The target was a carrier domain-containing protein from Burkholderiales.

Target sequence: MQISERLINVFSAVTQRDVTLDALRDKNLIETLGLNSVDALEVLIRVEGEFGIQIDDEDLSIDLVSSVDTLEQYIRNRLPAATA

Starting nanobody, numbered sequentially rather than by an antibody scheme: QVQLVESGGALVQPGGSLRLSCAASGFTSSGLLFRWYRQAPGKEREWVAGIFTRINYPKYEDSVKGRFTISRDDARNTVYLQMNSLKPEDTAVYYCAKLEFSEDSGVAYYWGQGTQVTVSS

Modelled complex:
Amino acid sequence: MQISERLINVFSAVTQRDVTLDALRDKNLIETLGLNSVDALEVLIRVEGEFGIQIDDEDLSIDLVSSVDTLEQYIRNRLPAATA
Amino acid sequence: QVQLVESGGALVQPGGSLRLSCAASGFTSSGLLFRWYRQAPGKEREWVAGIFTRINYPKYEDSVKGRFTISRDDARNTVYLQMNSLKPEDTAVYYCAKLEFSEDSGVAYYWGQGTQVTVSS
């Protein structure tokens, strides 16, 4: 499953709505999804769990939740190597 | 206003157990991200465990996984760190922190004063 599809599941869980990638592409996630700061933090925490990554404290920012592309790139850079 | 108070630190033998408490007050919202950090003398502070209370999702640093358990008591607005199978390398001041985003996209930290844990035979 692609990172973007798994992200849509995270967004749907936080907002408790059906969400599509087309609705979010090239848009500000905070504004489009109506996220408050607690919701934005929940997105990042669910991302850690969904992808098995650790988001560094210095990277925790609302800017990281600002677009699908930004978040997807962060996740891709942090995914563990396939040599477990 | 916002206040975190740690307690439960003590001197224990290797293999022993302790439970740390972090009592939180002055917070007005649900969905709080709490973390435990520790700092040994002469070392940098390091992350130990975290929990986001809205979804009860605990996380642990690899060296404590399986030995430490983070939990919460919403009625008492308190976060706990149960530490089992303690080792001398767990010796440190343990700090509780609450993290939240500021409206300016940064992260605000609220720190407790720390509680000393010493593991020594």
């Amino acid at each position: 499953m692609q990172i973007s599809e798994r992200l849509i599941n995270v967004f749907s869980a936080v907002t408790q709505r059906d969400v599509t990638l087309d609705a979010l592409r090239d848009k500000n996630l905070i504004e489009t999804l109506g996220l408050n700061s607690v919701d934005a933090l929940e997105v990042l925490i669910r991302v850690e769990g969904e992808f098995g990554i650790q988001i560094d404290d210095e990277d925790l920012s609302i800017d990281l939740v600002s677009s699908v592309d930004t978040l997807e790139q962060y996740i891709r850079n942090r995914l563990p190597a396939a040599t477990a | 206003q916002v206040q975190l108070v740690e307690s439960g630190g003590a001197l224990v033998q290797p293999g022993g157990s302790l439970r740390l408490s972090c009592a939180a007050s002055g917070f007005t919202s649900s969905g709080l991200l709490f973390r435990w950090y520790r700092q040994a003398p002469g070392k940098e502070r390091e992350w130990v465990a975290g929990i986001f209370t809205r979804i009860n999702y605990p996380k642990y640093e690899d060296s404590v996984k399986g030995r430490f358990t983070i939990s919460r008591d919403d009625a008492r607005n308190t976060v706990y760190l149960q530490m089992n199978s303690l080792k001398p390398e767990d010796t440190a001041v343990y700090y509780c922190a609450k993290l939240e985003f500021s409206e300016d996209s940064g992260v605000a930290y609220y720190w407790g004063q720390g509680t000393q844990v010493t593991v020594s035979s």

All structures and binding outcomes described here were predicted, with no affinity measurements behind them.

The first mutant, L33I/R35L/S105T, ranked far worse than the starting design. Originally, binder Leu33 in CDR1 lay against target Leu41 and Ile45, binder Arg35 formed a salt bridge with target Asp57, and Ser105 in CDR3 made a main-chain hydrogen bond with target Ile62. The mutant could not be placed reliably on the target, so its contacts were unknown. Leucine cannot pair with a carboxylate, which made R35L a plausible cause, but the β-branched residues at 33 and 105 may also have contributed.

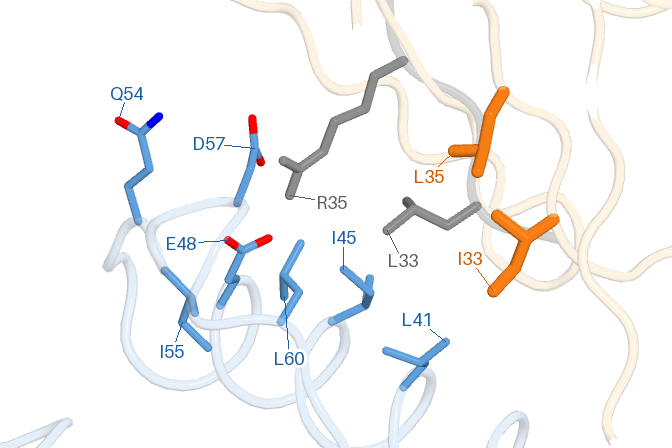
L33I/R35L near target Leu41, Ile45 and Asp57, with old side chains in gray, new ones in orange and target residues in blue. In every panel, a dashed line is a polar contact in that particular model; the text goes by what most predictions agree on, which may be fewer bonds.

Predicted affinity fell sharply with I55Q/F101N, also made from the starting design. Ile55 in CDR2 had rested on target Glu42 and Arg46, while Phe101 in CDR3 had filled a site lined by target Ser37, Ala40, Leu41, Leu44, Leu60, Ser61 and Ile62. No dependable binding arrangement emerged. A small, polar asparagine was probably a poor replacement for a phenyl ring in that largely nonpolar site, although its effect could not be separated from that of the glutamine.

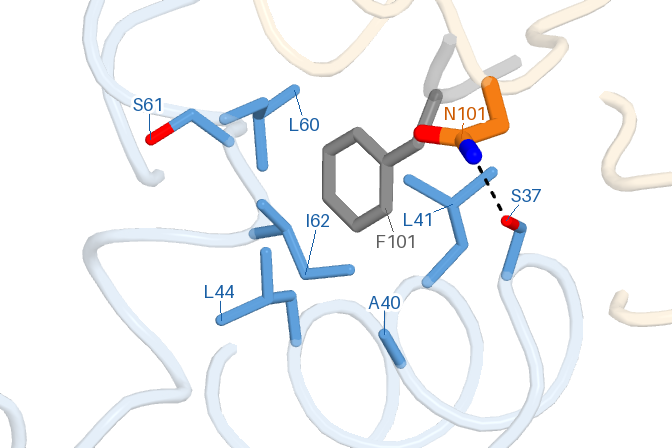
F101N among target Ser37, Ala40, Leu41, Leu44, Leu60, Ser61 and Ile62.

S105G was predicted to bind more tightly and replaced the starting design as the incumbent, the design on which further mutants were built. Glycine gave up the serine's packing against target Ile62, but kept the main-chain hydrogen bond to it and added one from its own backbone to target Ser61. Removing the side chain may have freed CDR3 to align its backbone better with this target loop.

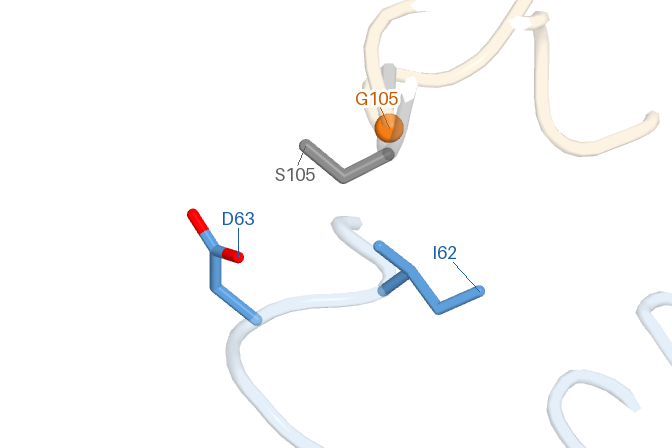
S105G beside target Ile62 and Asp63.

The substitution F52M in CDR2 was computed to be unfavorable. Binder Phe52 had spanned Leu41, Glu42 and Ile45 on a target helix, whereas methionine touched only Glu42. Hydrophobicity alone was apparently insufficient, since a narrow, flexible chain did not cover the helix as the flat ring had.

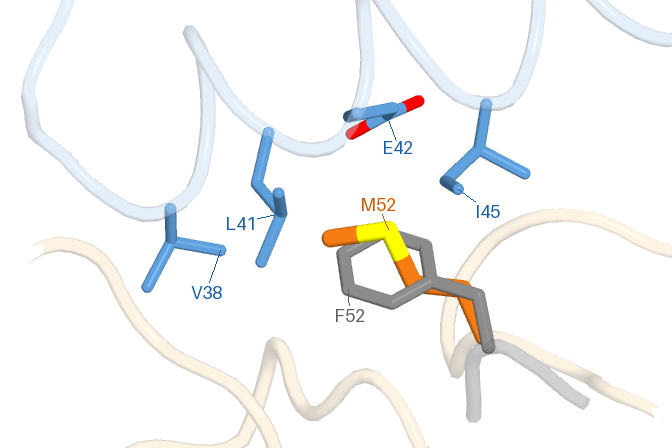
F52M facing target Val38, Leu41, Glu42 and Ile45.

Y57H/G105I/Y109K ranked worse than the incumbent. Binder Tyr57 had lain across target Ile45 and Gly49, which the smaller histidine only grazed. Isoleucine at binder position 105 lost the glycine's hydrogen bonds to target Ser61 and Ile62 and found no lasting contact in their place. Lysine at 109 turned the tyrosine's hydrogen bond with target Asp57 into a salt bridge. The losses seemed to outweigh any benefit from that charge pair, but no single substitution could be blamed.

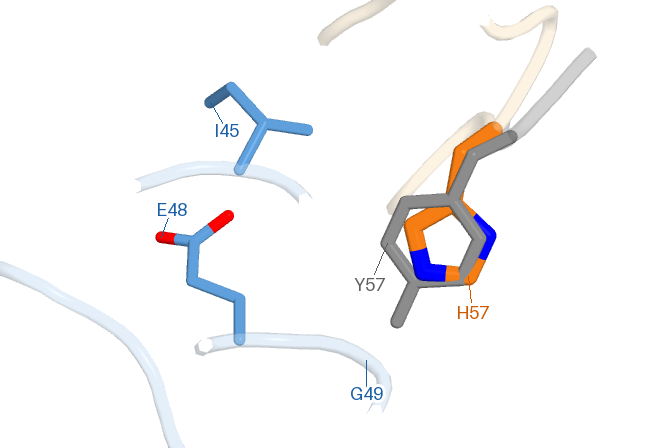
Y57H next to target Ile45, Glu48 and Gly49.

G105W, tested alone, was predicted to weaken binding. The tryptophan leaned on target Ile62, but the backbone hydrogen bonds to that residue and to target Ser61 disappeared. This suggested that binder position 105 served mainly through its backbone, and that a bulky side chain disturbed the geometry those bonds required.

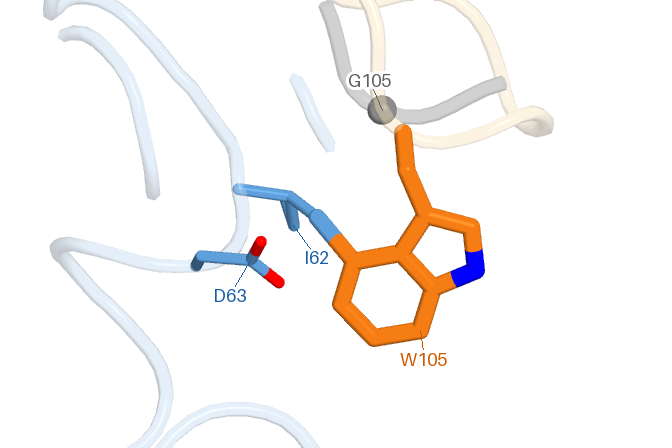
G105W alongside target Ile62 and Asp63.

With S30D/L32A in CDR1, predicted affinity rose, and both substitutions joined S105G in the incumbent. Neither position held a steady contact with the target before or after, and elsewhere binder Tyr57 ceased to pack against target Ile45. The contacts therefore did not explain the gain. An effect on the shape of CDR1 was possible, from either substitution or both.

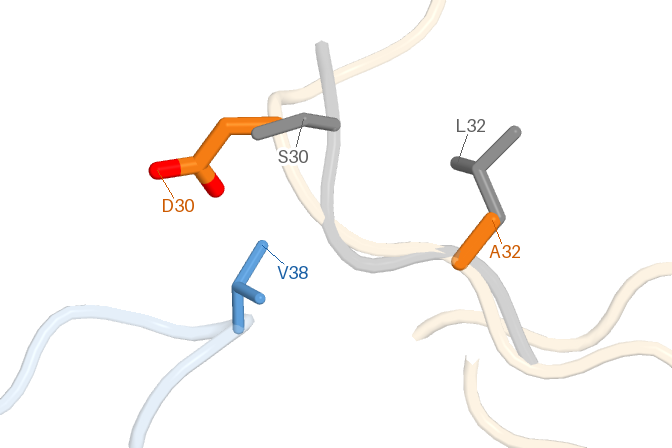
S30D/L32A in the vicinity of target Val38.

The L33F mutant was predicted to bind more weakly. Phenylalanine reached target Leu41 and Ile45 just as leucine had, but neighboring binder Phe52 lost its contact with target Leu41. Because these binder side chains shared a stretch of helix, the larger ring may have crowded its neighbor without engaging anything new.

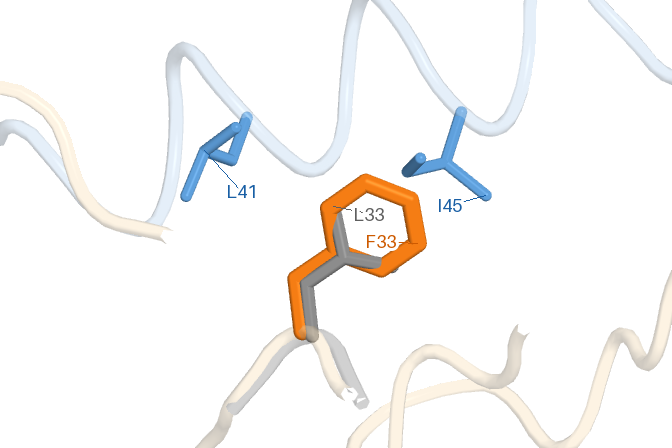
L33F against target Leu41 and Ile45.

F52Y ranked worse than the incumbent, in which binder Phe52 covered target Val38, Leu41, Glu42 and Ile45. Tyrosine gained a hydrogen bond to Glu42 and stayed against Glu42 and Ile45, but no longer reached Val38 or Leu41. As with methionine, the nonpolar coverage shrank. A hydrogen bond to a carboxylate that water can also satisfy was probably poor compensation.

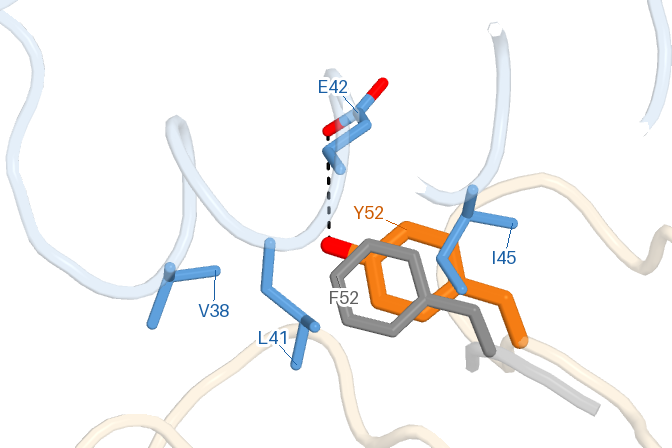
F52Y with target Val38, Leu41, Glu42 and Ile45.

S102D/V107L/Y109T, all in CDR3, left predicted affinity about where it was, and the incumbent stood. Binder position 102 made no persistent contact as serine or aspartate, and leucine at 107 met target Leu60 as valine had. Threonine at 109 gave up the tyrosine's hydrogen bond to target Asp57. Either that bond was worth little or the other substitutions offset its loss.

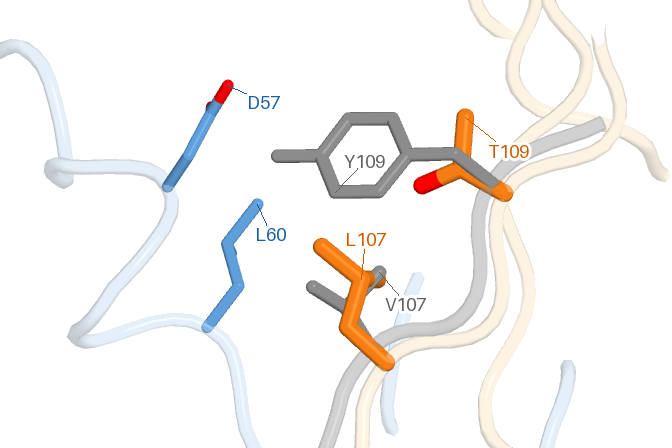
V107L/Y109T near target Asp57 and Leu60.

Predicted affinity fell with L33Q. Glutamine still lay against target Leu41 and Ile45, so the difference probably came from the nature of the contact: an amide pressed against hydrocarbon sheds water without finding new hydrogen-bond partners. Together with L33F, the result suggested that this binder position called for both the size and the nonpolar character of leucine.

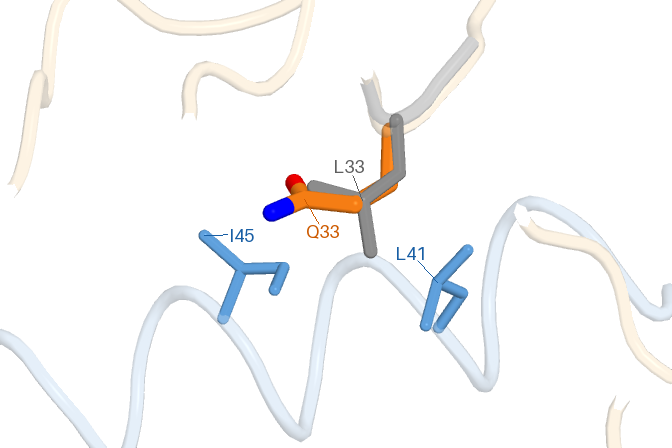
L33Q opposite target Leu41 and Ile45.

I55L in CDR2 ranked about level with the incumbent and was not kept. Leucine reproduced the isoleucine's packing against target Glu42, Ile45 and Arg46. This surface, which includes the aliphatic stems of charged side chains, seemed indifferent to where the binder residue branched.

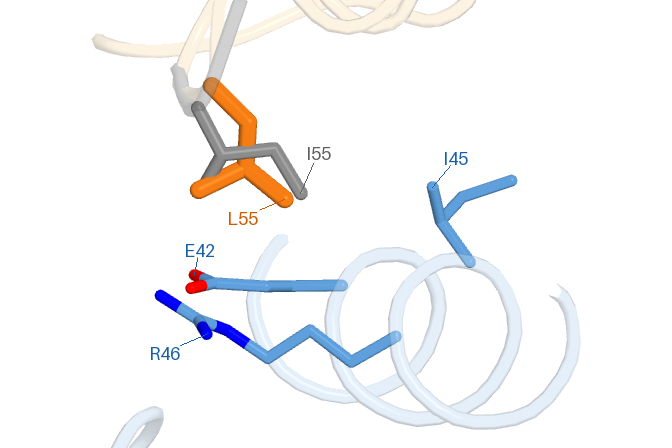
I55L beside target Glu42, Ile45 and Arg46.

The adjacent substitution R54K was computed to be roughly neutral, leaving the incumbent in place. Lysine preserved the arginine's salt bridges with target Asp39 and Glu42, while its packing moved from target Val38 to Glu42. Binder Tyr57 also regained contact with target Ile45. A positive charge near this acidic patch appeared to serve equally well from either side chain.

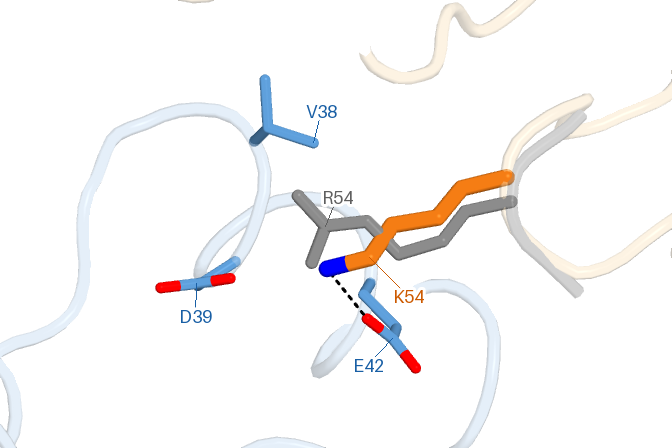
R54K facing target Val38, Asp39 and Glu42.

N56D/D104G/G106Y made no appreciable difference to predicted binding and was not carried forward. Binder positions 56 and 104 had no stable target contact in either form. Tyrosine at 106 settled against target Ser61, where glycine had made no such contact, but this added packing on a small polar residue came with no net gain.

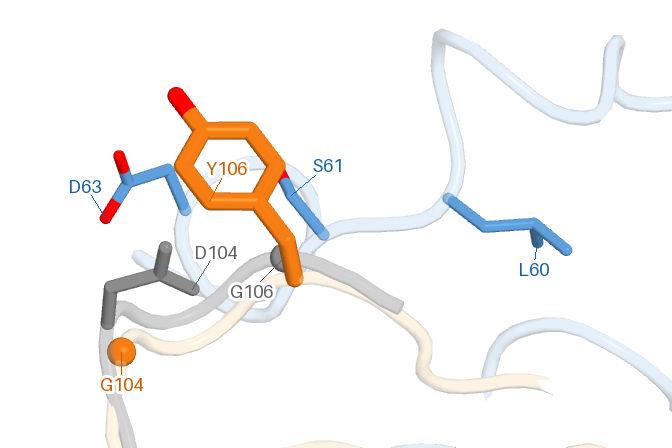
D104G/G106Y near target Leu60, Ser61 and Asp63.

G31A/P58K/V107L was predicted to strengthen binding and became the incumbent. Binder Ala31 only brushed target Val38, as glycine had, and position 58 remained without a steady contact. Leucine at 107 extended the valine's packing on target Leu60 to include target Asp57. Elsewhere, binder Tyr57 and Phe101 picked up target Ile45 and Leu60, respectively, while binder Arg54 left target Val38. The interface may have settled a little differently as a whole. V107L had already appeared in a neutral mutant and was never tested alone, so it could not be given the credit.

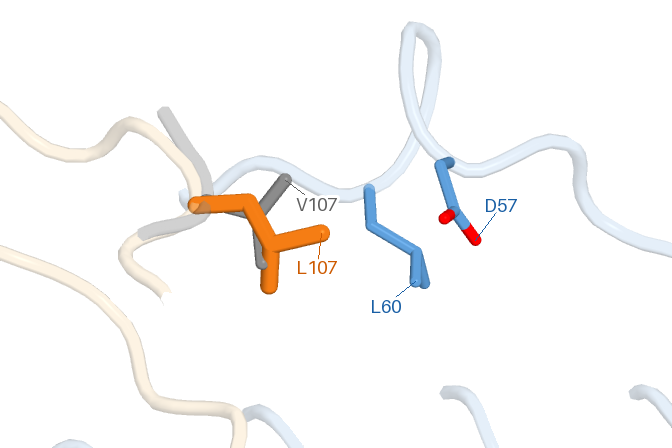
V107L against target Asp57 and Leu60.

S29I in CDR1 ranked better than this incumbent and was retained. Neither serine nor isoleucine engaged the target steadily. Binder Arg54 recovered its packing on target Val38, and binder Phe52 lost target Leu41, which indicated that losing this contact was not in itself enough to explain the earlier results at positions 33 and 52. These shifts gave no clear reason for the improvement, which may have arisen indirectly through the loop's conformation.

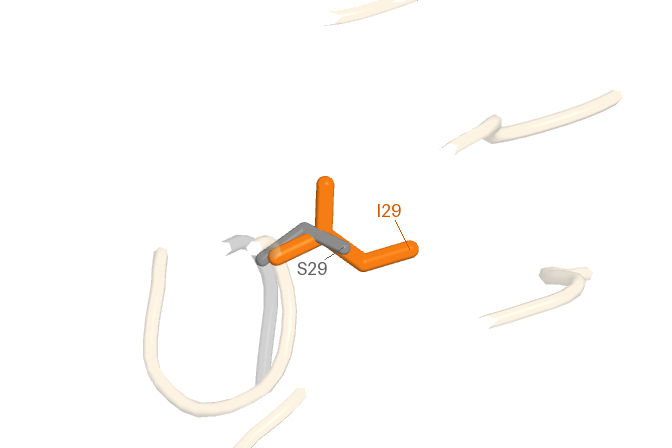
S29I, with no target residue close enough to be drawn.

That mutant was the best design overall. It carried S29I/S30D/G31A/L32A/P58K/S105G/V107L, ranked far better than the starting design and had a confidently predicted interface.

Final sequence: QVQLVESGGALVQPGGSLRLSCAASGFTIDAALFRWYRQAPGKEREWVAGIFTRINYKKYEDSVKGRFTISRDDARNTVYLQMNSLKPEDTAVYYCAKLEFSEDGGLAYYWGQGTQVTVSS

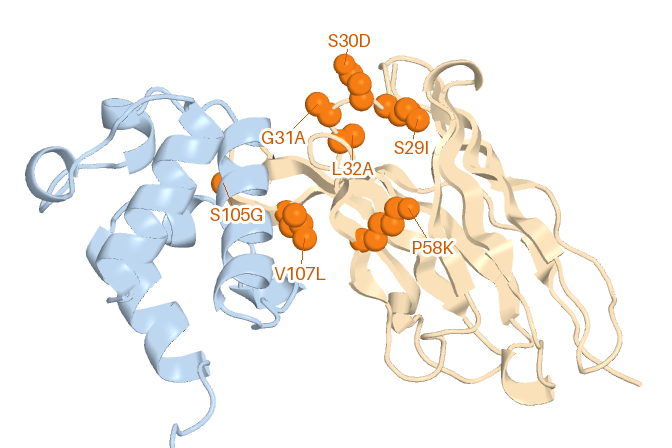
The whole final complex, with the target in pale blue, the binder in pale orange and the side chains that differ from the start as orange spheres.

The predictions favored a binder that covered the target's nonpolar surface with closely fitted side chains. Binder Leu33 lay on target Leu41 and Ile45, binder Phe52 on target Val38, Glu42 and Ile45, and binder Phe101 between that helix and the target loop bearing Leu60. Single substitutions supported leucine at 33 and phenylalanine at 52. The case for large aromatic rings at 101, and at 57 over target Ile45 and Gly49, rested on contacts and combined substitutions. Either isoleucine or leucine suited binder position 55, and an aliphatic residue at 107 covered target Leu60.

Around this core, the favored designs met acidic groups with cations and hydrogen-bond donors. Arginine or lysine at binder position 54 paired with target Asp39 and Glu42, while binder Arg35, Tyr37 and Tyr109 engaged target Asp57, although Tyr109 may have been dispensable. Binder Lys59, never varied, bonded to the backbone of target Ile53. Glycine was preferred at 105, where the binder's main chain paired with that of target Ile62. Changes in binder residues 29 to 32 also accompanied predicted gains despite making almost no direct contact.

The predictions disfavored a larger or polar residue at 33, methionine or tyrosine at 52, and bulk at 105. The steepest predicted losses came in the combined mutants that removed binder Arg35 or Phe101, making those residues prudent to keep.